# Nanobody variants against a DUF305 domain-containing protein

The target was a DUF305 domain-containing protein from Comamonadaceae.

Target sequence: MSTPTCTASNAAYAQANAKMHQDMAVPLTGDADVDFLAGMIPHHQGAVDMAEVVLKYGKDPKVKKLAQDIVAAQKKEIAIMQAWLAEKKASK

Starting nanobody (numbered sequentially, not by an antibody scheme): EVQLVESGGGLVQAGGSLRLFCAASGFTLSRYNIAWLRQAPGKRREWVALISSAGDPLYADSVKDRFTISRDNAKNTVSLQMNSLKPEDTAIYFCARFQGSRTDLWGQGTQVTVSS

Here is the predicted structure of the unmutated complex.
């Protein structure tokens, strides 16, 4: 009970943030379109992960509603970015 | 052990319909975003349709309103219903699994040929 950083939501937010930064640390290729897609996918996943934390531990219905909207919108964006990135990597 | 296998390709008349299937083995398909992509000879590979792990479909503009992607969790498959087919739809069709920014699993592909 002596560590102020060990609440369940604190641990969950820290994990989401750490995973996002690890996944965003990809080498740049010099192709701005490819680099945007490759970096933005893990960035969006981090936002989804944080939104899921507040959906689990949060109490304010306005904040939880916003988090639900973020999850839905950003999952759709992740999906299209994945498709576009796969298309670009298949080009010669 | 982990595989995606496409089937259902073939020759069809322009204006006709065809249904492709993508079967997953060794993993639970509904936990991933799954896409269909296609490649015609001498052309770049292009995405066609995607179904998210949440079950939401997305379509490329060129196939919107003609193609329908769906998922059957009981059979661990994704399918692509292709209606109002055009000669321009002629291609090898692949299904693909995404892991973050990577496409880490591809099927072998199935040929679709649309005759005029």
């Amino acid at each position: 009970m002596s560590t102020p950083t060990c609440t369940a939501s604190n641990a969950a937010y820290a994990q989401a943030n750490a995973k996002m930064h690890q996944d965003m640390a990809v080498p740049l290729t010099g192709d701005a379109d490819v680099d945007f897609l490759a970096g933005m996918i893990p960035h969006h996943q981090g936002a989804v992960d944080m939104a899921e934390v507040v959906l689990k531990y949060g109490k304010d219905p306005k904040v939880k509603k916003l988090a639900q909207d973020i999850v839905a919108a950003q999952k759709k964006e992740i999906a299209i970015m994945q498709a576009w990135l796969a298309e670009k990597k298949a080009s010669k | 052990e982990v595989q995606l296998v496409e089937s259902g390709g073939g020759l069809v008349q322009a204006g006709g319909s065809l249904r492709l299937f993508c079967a997953a083995s060794g993993f639970t398909l509904s936990r991933y975003n799954i896409a269909w992509l296609r490649q015609a000879p001498g052309k770049r590979r292009e995405w066609v349709a995607l179904i998210s792990s949440a079950g939401d479909p997305l379509y490329a503009d060129s196939v919107k309103d003609r193609f329908t992607i769906s998922r059957d969790n009981a059979k661990n498959t994704v399918s692509l219903q292709m209606n109002s087919l055009k000669p321009e739809d002629t291609a090898i069709y692949f299904c693909a699994r995404f892991q973050g920014s990577r496409t880490d699993l591809w099927g072998q592909g199935t040929q679709v040929t649309v005759s005029s």

All structures and changes in binding described here are computational predictions rather than experimental observations.

## CDR2 and CDR3 along the target helix

Phe98Tyr + Gly100Asn ranked far worse than the starting design, which served as the template. In the template's CDR3, Phe98 lay against target Gln82 and Ala86, and the Gly100 backbone hydrogen-bonded to Gln82. The variant could not be placed reliably on the target. Both edits added bulk and polarity, which may have crowded the loop around Gln82.

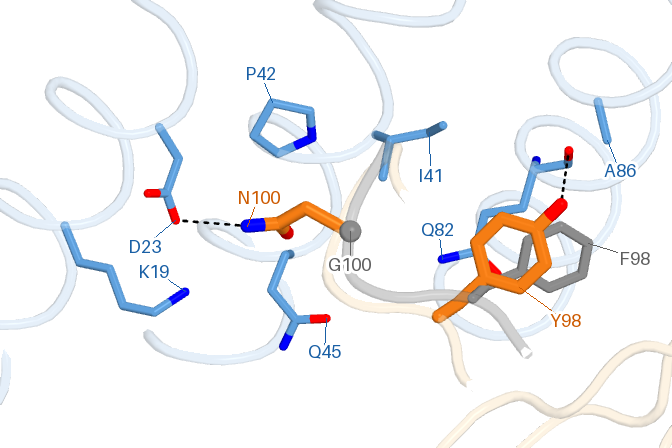
Gly100Asn and Phe98Tyr near target Ile41, Gln82 and Ala86, with old side chains in gray, new ones in orange and target residues in blue. Here and below, any dashes link polar atoms that lie close in one sampled model; the text counts only contacts that most of the models share.

Asn33Glu + Leu50His + Thr103Tyr also ranked far worse, with no dependable binding mode. In the template, Asn33 of CDR1 hydrogen-bonded to target Gln82, Leu50 of CDR2 rested on Ala79, and Thr103 of CDR3 grazed Ala86. Adding a charge and two rings plausibly suited this alanine-rich helix poorly.

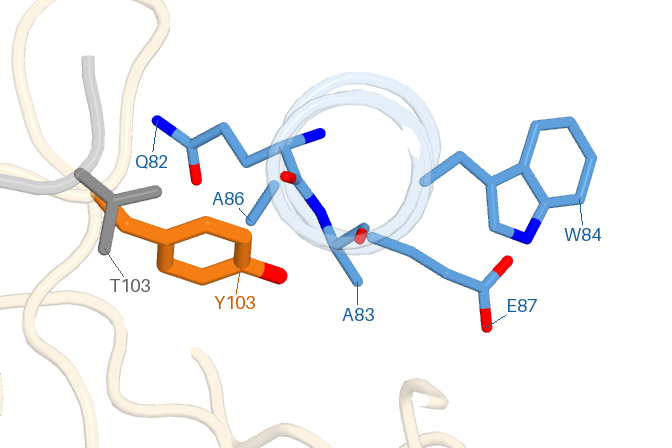
Thr103Tyr near target Ala83, Ala86 and Glu87, with the variant laid onto the template's pose.

Leu58Ile + Gly100His ranked worse, and its placement was uncertain. Leu58 of CDR2 had only brushed target Lys76, Ala79 and Ile80, and isoleucine was a conservative substitute. The likelier cause was histidine, which put a ring where the glycine backbone had approached Gln82.

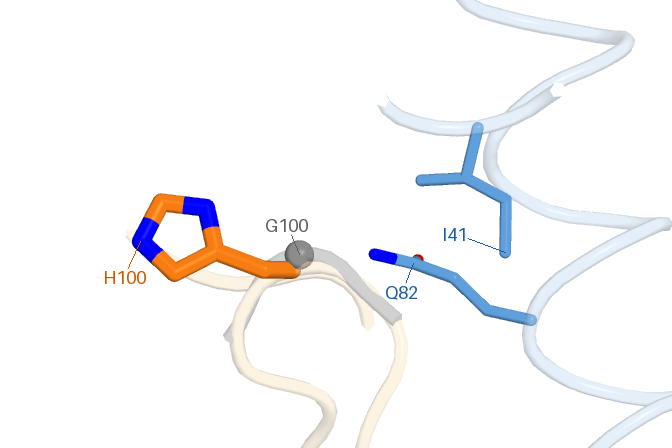
Gly100His beside target Ile41 and Gln82.

With Leu58Trp + Phe98Tyr + Thr103Val, the design ranked far worse and lacked a credible pose. Tryptophan greatly enlarged the light contact near target Lys76 and Ile80, while valine removed a hydroxyl near Ala86. Tyr98 had now appeared in two unfavorable variants, although never alone.

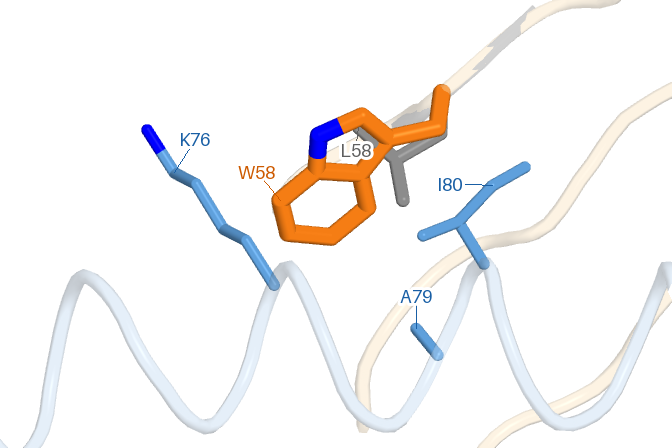
Leu58Trp near target Lys76, Ala79 and Ile80, with the variant laid onto the template's pose.

## CDR3 near target Ala38 and Gln82

Ser101Gly + Thr103Ser ranked far worse. Ser101 of CDR3 had touched target Ala38 and hydrogen-bonded to its backbone, but no trustworthy complex emerged for the variant. Glycine removed that side chain and, following Gly100, may have left the loop too flexible.

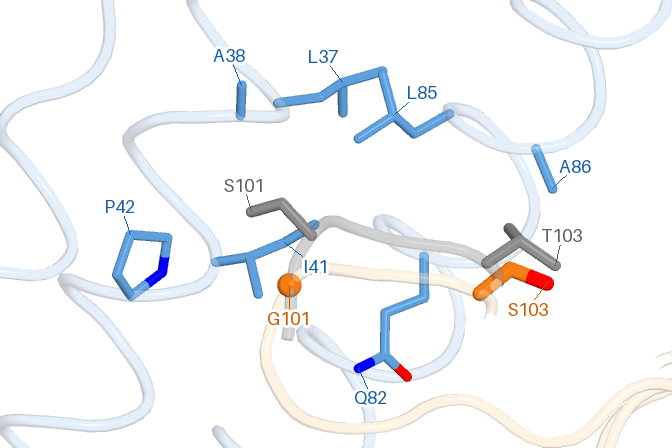
Ser101Gly and Thr103Ser with target Ala38, Ile41, Leu85 and Ala86.

Leu50Phe + Leu58Val + Phe98Leu likewise ranked far worse, without a reliable pose. All three positions stayed hydrophobic, but the side chains facing target Ala79, Ile80 and Gln82 changed shape together. Hydrophobicity alone was apparently insufficient.

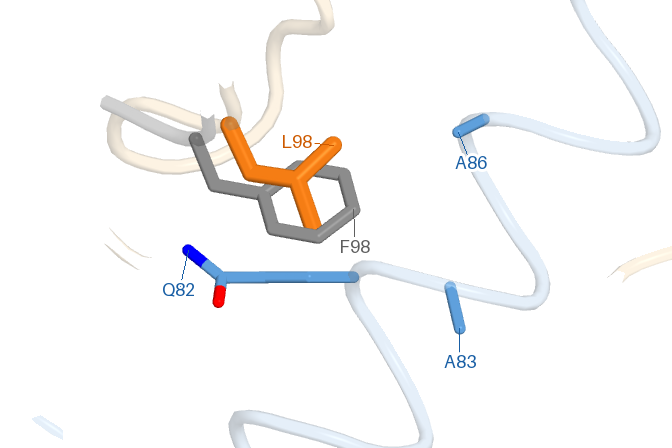
Phe98Leu beside target Gln82, Ala83 and Ala86.

For Phe98Val + Gly100Trp, the ranking was far worse and the binding mode unresolved. Valine shortened the side chain that had spanned target Gln82 and Ala86, while tryptophan placed the largest side chain at the backbone contact with Gln82. Either could have disrupted the fit.

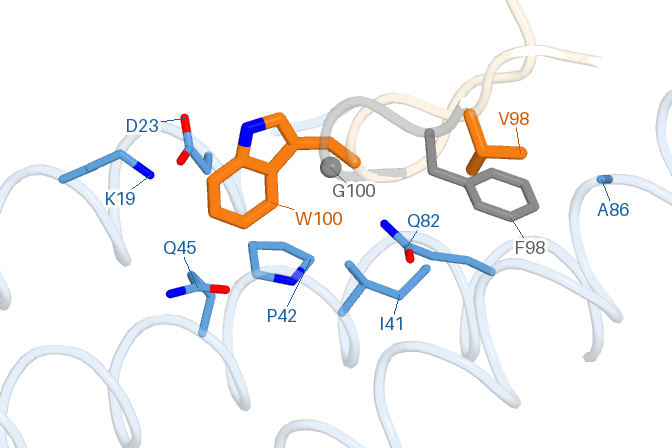
Gly100Trp and Phe98Val near target Ile41, Pro42, Gln82 and Ala86.

Leu29Ala + Ser101Ala ranked better and became the template. Residue 101 gave up its hydrogen bond to target Ala38 but, as alanine, nestled against both Ala38 and Ile41, suggesting that a methyl group suited this nonpolar patch. Residue 29 in CDR1 made no consistent contact before or after, though an indirect effect remained possible. Framework Glu46 also came against target Glu87, a pairing of like charges that was unlikely to help.

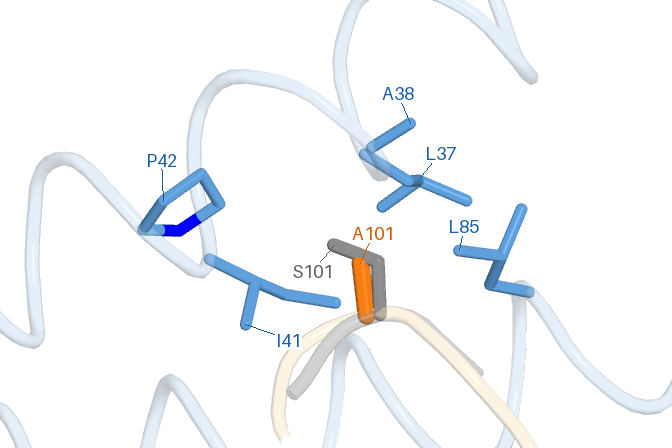
Ser101Ala with target Ala38, Ile41, Pro42 and Leu85.

## The three CDRs around target Gln82

Asn33Asp + Leu50Val ranked far worse than the new template and could not be positioned with confidence. Aspartate kept the shape of asparagine but exchanged a hydrogen-bond donor for a negative charge beside target Gln82. Valine had less reach toward Ala79.

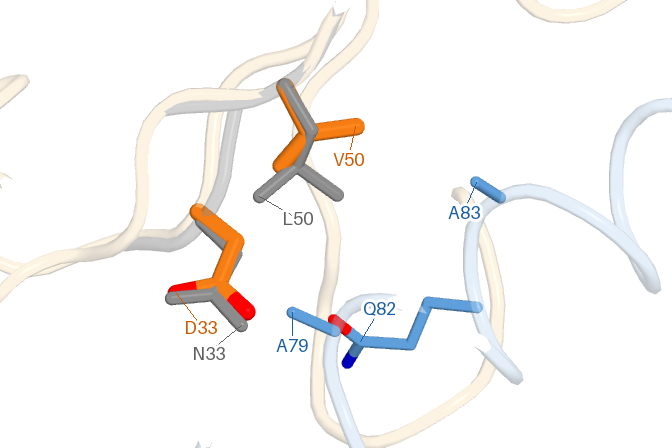
Asn33Asp and Leu50Val near target Ala79, Gln82 and Ala83, with the variant laid onto the template's pose.

Phe98Ala + Thr103Lys ranked far worse as well, again with no settled pose. Alanine removed most of the side chain covering target Gln82 and Ala86, and lysine brought a long, charged group to the marginal contact with Ala86.

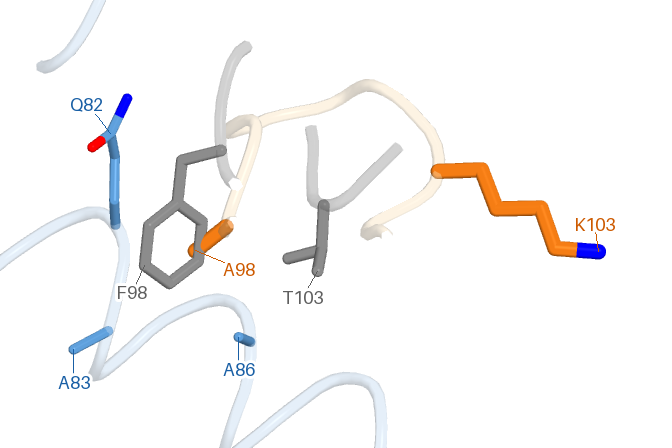
Phe98Ala and Thr103Lys beside target Gln82, Ala83 and Ala86.

Asn33Thr + Gly100Trp gave a far worse ranking and an uncertain complex. Both original residues had hydrogen-bonded to target Gln82. Threonine may have been too short to maintain one bond, and tryptophan too large to allow the other.

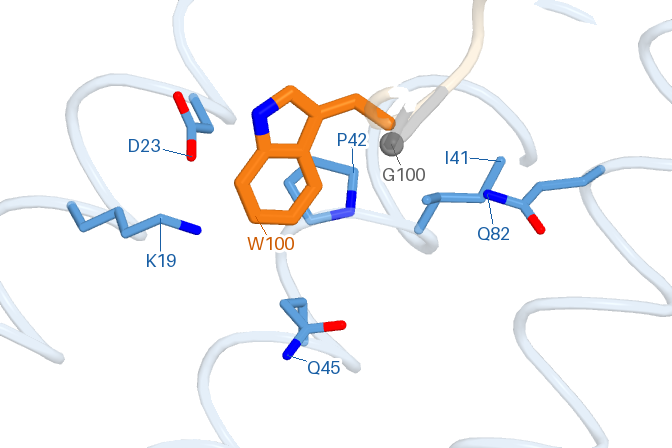
Gly100Trp among target Ile41, Pro42, Gln45 and Gln82.

Gly100Asp + Ala101Gly ranked far worse, and no convincing pose was found. Glycine at 101 removed the methyl group lying against target Ala38 and Ile41. Every replacement of Gly100 had now accompanied an unreliable pose, suggesting that the approach to Gln82 needed glycine's small size or backbone freedom.

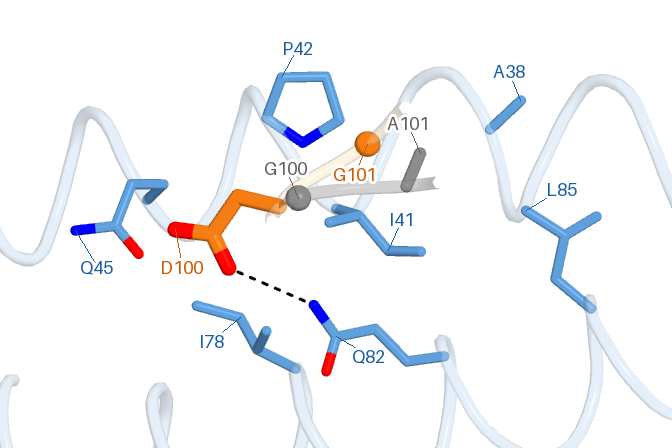
Ala101Gly and Gly100Asp near target Ala38, Ile41 and Gln82.

Thr28Pro + Ala54Asp + Phe98Leu ranked better, and all three edits were carried forward. Ala54 of CDR2 had made no lasting contact, whereas Asp54 formed a salt bridge with target Lys75. Leu98 stayed against Gln82 but no longer reached Ala86, and residue 28 of CDR1 remained outside the interface. In the framework, the binder's Leu37 met target Glu87, and the like-charge contact of Glu46 disappeared.

The salt bridge was a plausible source of the gain, but no edit was isolated. The earlier variant containing Phe98Leu may have suffered from its edits at 50 and 58 instead.

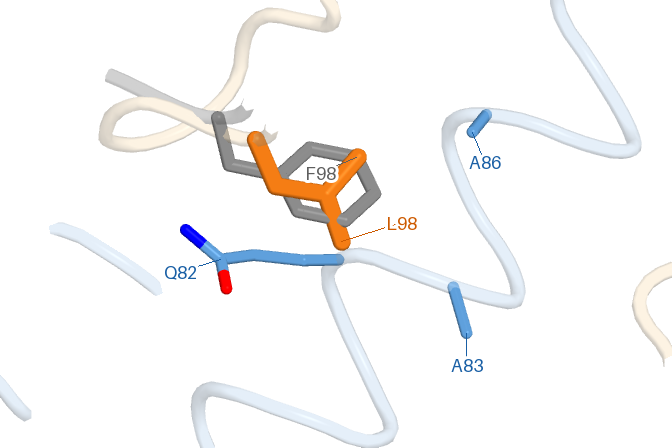
Phe98Leu with target Gln82, Ala83 and Ala86.

Asp54Gln + Ala101Leu + Thr103Ile ranked far worse than this template and lacked a dependable binding mode. Glutamine removed the charge paired with target Lys75. The other edits enlarged residues that already rested against the target, Ala101 on Ala38 and Ile41 and Thr103 by now on Ala86, and may have crowded them.

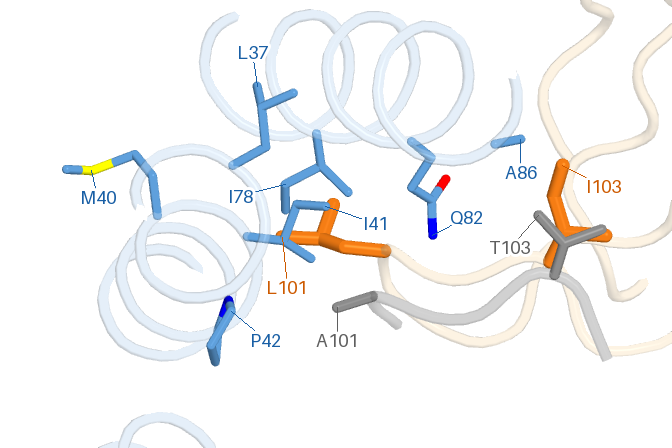
Ala101Leu and Thr103Ile near target Ile41, Gln82 and Ala86, with the variant laid onto the template's pose.

## CDR2 and CDR3 around target Ala79

Leu50Ile + Asp54Pro ranked worse. Ile50 retained the contact with target Ala79 and added Ala83, but Pro54 only skimmed Lys75, and framework Trp47 lost its contact with Ile80. Losing the salt bridge and this nonpolar contact probably outweighed the addition.

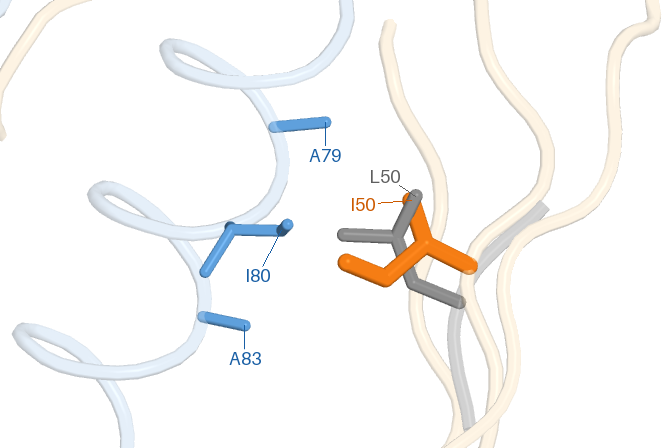
Leu50Ile beside target Ala79, Ile80 and Ala83.

Leu50Trp + Ala101Ile also ranked worse. Trp50 stayed on target Ala79 and gained a hydrogen bond to Gln82. Ile101 extended the contact with Ala38 and Ile41 to Val26 and Leu85, and its backbone hydrogen-bonded to Lys89. These richer contacts did not explain the poorer ranking.

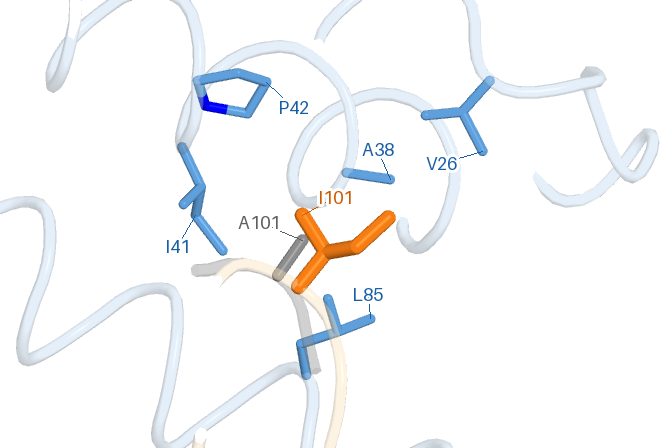
Ala101Ile among target Val26, Ala38, Ile41 and Leu85.

Ser52Thr + Thr103Ser ranked better and became the template. Residue 52 of CDR2 went from no regular contact to a light touch on target Ala79, while residue 103 left Ala86 and just grazed Lys89. Binder Asn33, Leu50 and Asp56 gained contacts with target Ala79, Ile80 and Lys76, respectively, suggesting that the nanobody sat more snugly along the helix. Neither edit could be credited alone, but the result pointed to Gly101 as the likelier problem in the earlier variant containing Thr103Ser.

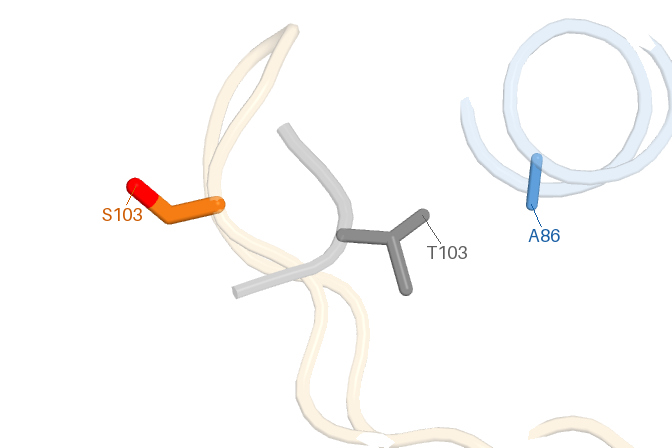
Thr103Ser beside target Ala86.

Asp54Glu + Asp56Tyr + Leu98Asp ranked far worse, and its pose was unreliable. Glutamate lengthened the partner of target Lys75, and tyrosine removed a negative charge beside Lys76. Aspartate replaced the leucine lying against Gln82 and Ala83, where burying a charge was likely to be costly.

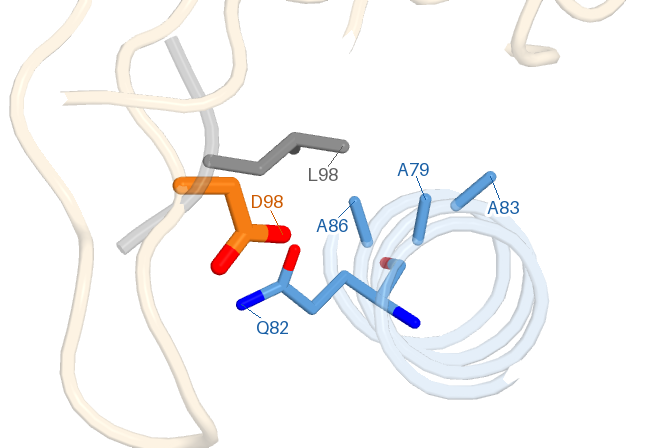
Leu98Asp near target Ala79, Gln82, Ala83 and Ala86.

Asn33Phe + Leu50Val + Leu98Ser ranked far worse. Phe33 contacted target Lys75, Ile78 and Ala79 but lost the hydrogen bond to Gln82. Val50 kept Ala79 but not Ile80, and Ser98 kept Gln82 but not Ala83. Binder Asp54 added close contact with Lys75, while the Arg102 backbone lost its hydrogen bond to Lys89. The new ring apparently could not compensate for the lost bonds and the smaller side chains.

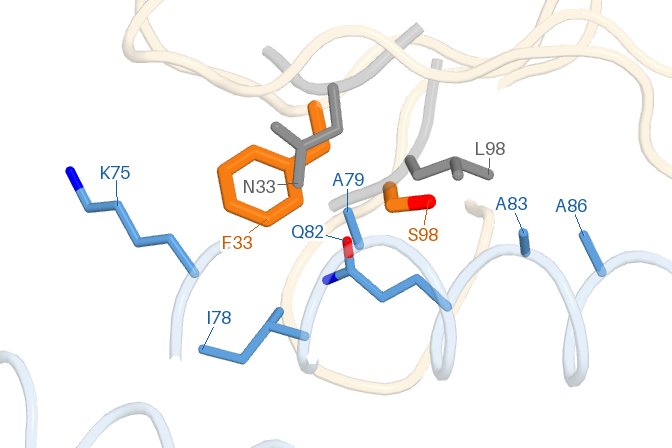
Asn33Phe and Leu98Ser with target Lys75, Ile78, Ala79, Gln82 and Ala83.

## The interface as a whole

The best design carried Thr28Pro + Leu29Ala + Ser52Thr + Ala54Asp + Phe98Leu + Ser101Ala + Thr103Ser. It ranked far better than the starting nanobody, and its interface was predicted with moderate confidence.

Final sequence: EVQLVESGGGLVQAGGSLRLFCAASGFPASRYNIAWLRQAPGKRREWVALITSDGDPLYADSVKDRFTISRDNAKNTVSLQMNSLKPEDTAIYFCARLQGARSDLWGQGTQVTVSS

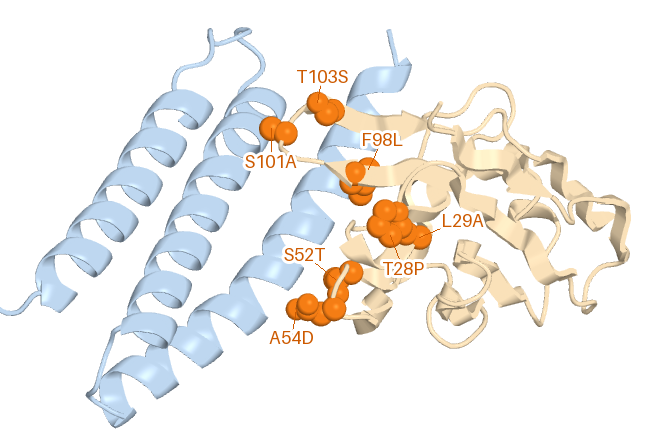
The final complex, with the target in pale blue, the binder in pale orange and side chains that differ from the start as orange spheres.

The predictions favored a binder lying along the target helix from Lys75 to Ala90. At its center, target Gln82 hydrogen-bonded to the Asn33 side chain and the Gly100 backbone. Binder Leu50, Leu58 and Leu98 covered the surface around target Ala79, Ile80 and Ala83, and the small Ala101 fitted against Ala38 and Ile41. The unedited framework residues Leu37, Arg45, Trp47 and Trp106 extended this coverage to target Ala86, Glu87 and Ala90.

Acidic side chains suited the lysines at either end, with binder Asp54 pairing with Lys75, Asp56 lying against Lys76 and Asp104 pairing with Lys89. Small hydroxyl-bearing residues were accommodated at binder positions 52 and 103.

Because edits were always combined, these preferences were inferred rather than isolated. The predictions favored keeping Asn33, Leu50, Asp54, Leu58 and Gly100, and avoiding glycine or bulky residues at 101, very small or polar residues at 98, and side chains larger or more hydrophobic than threonine at 103.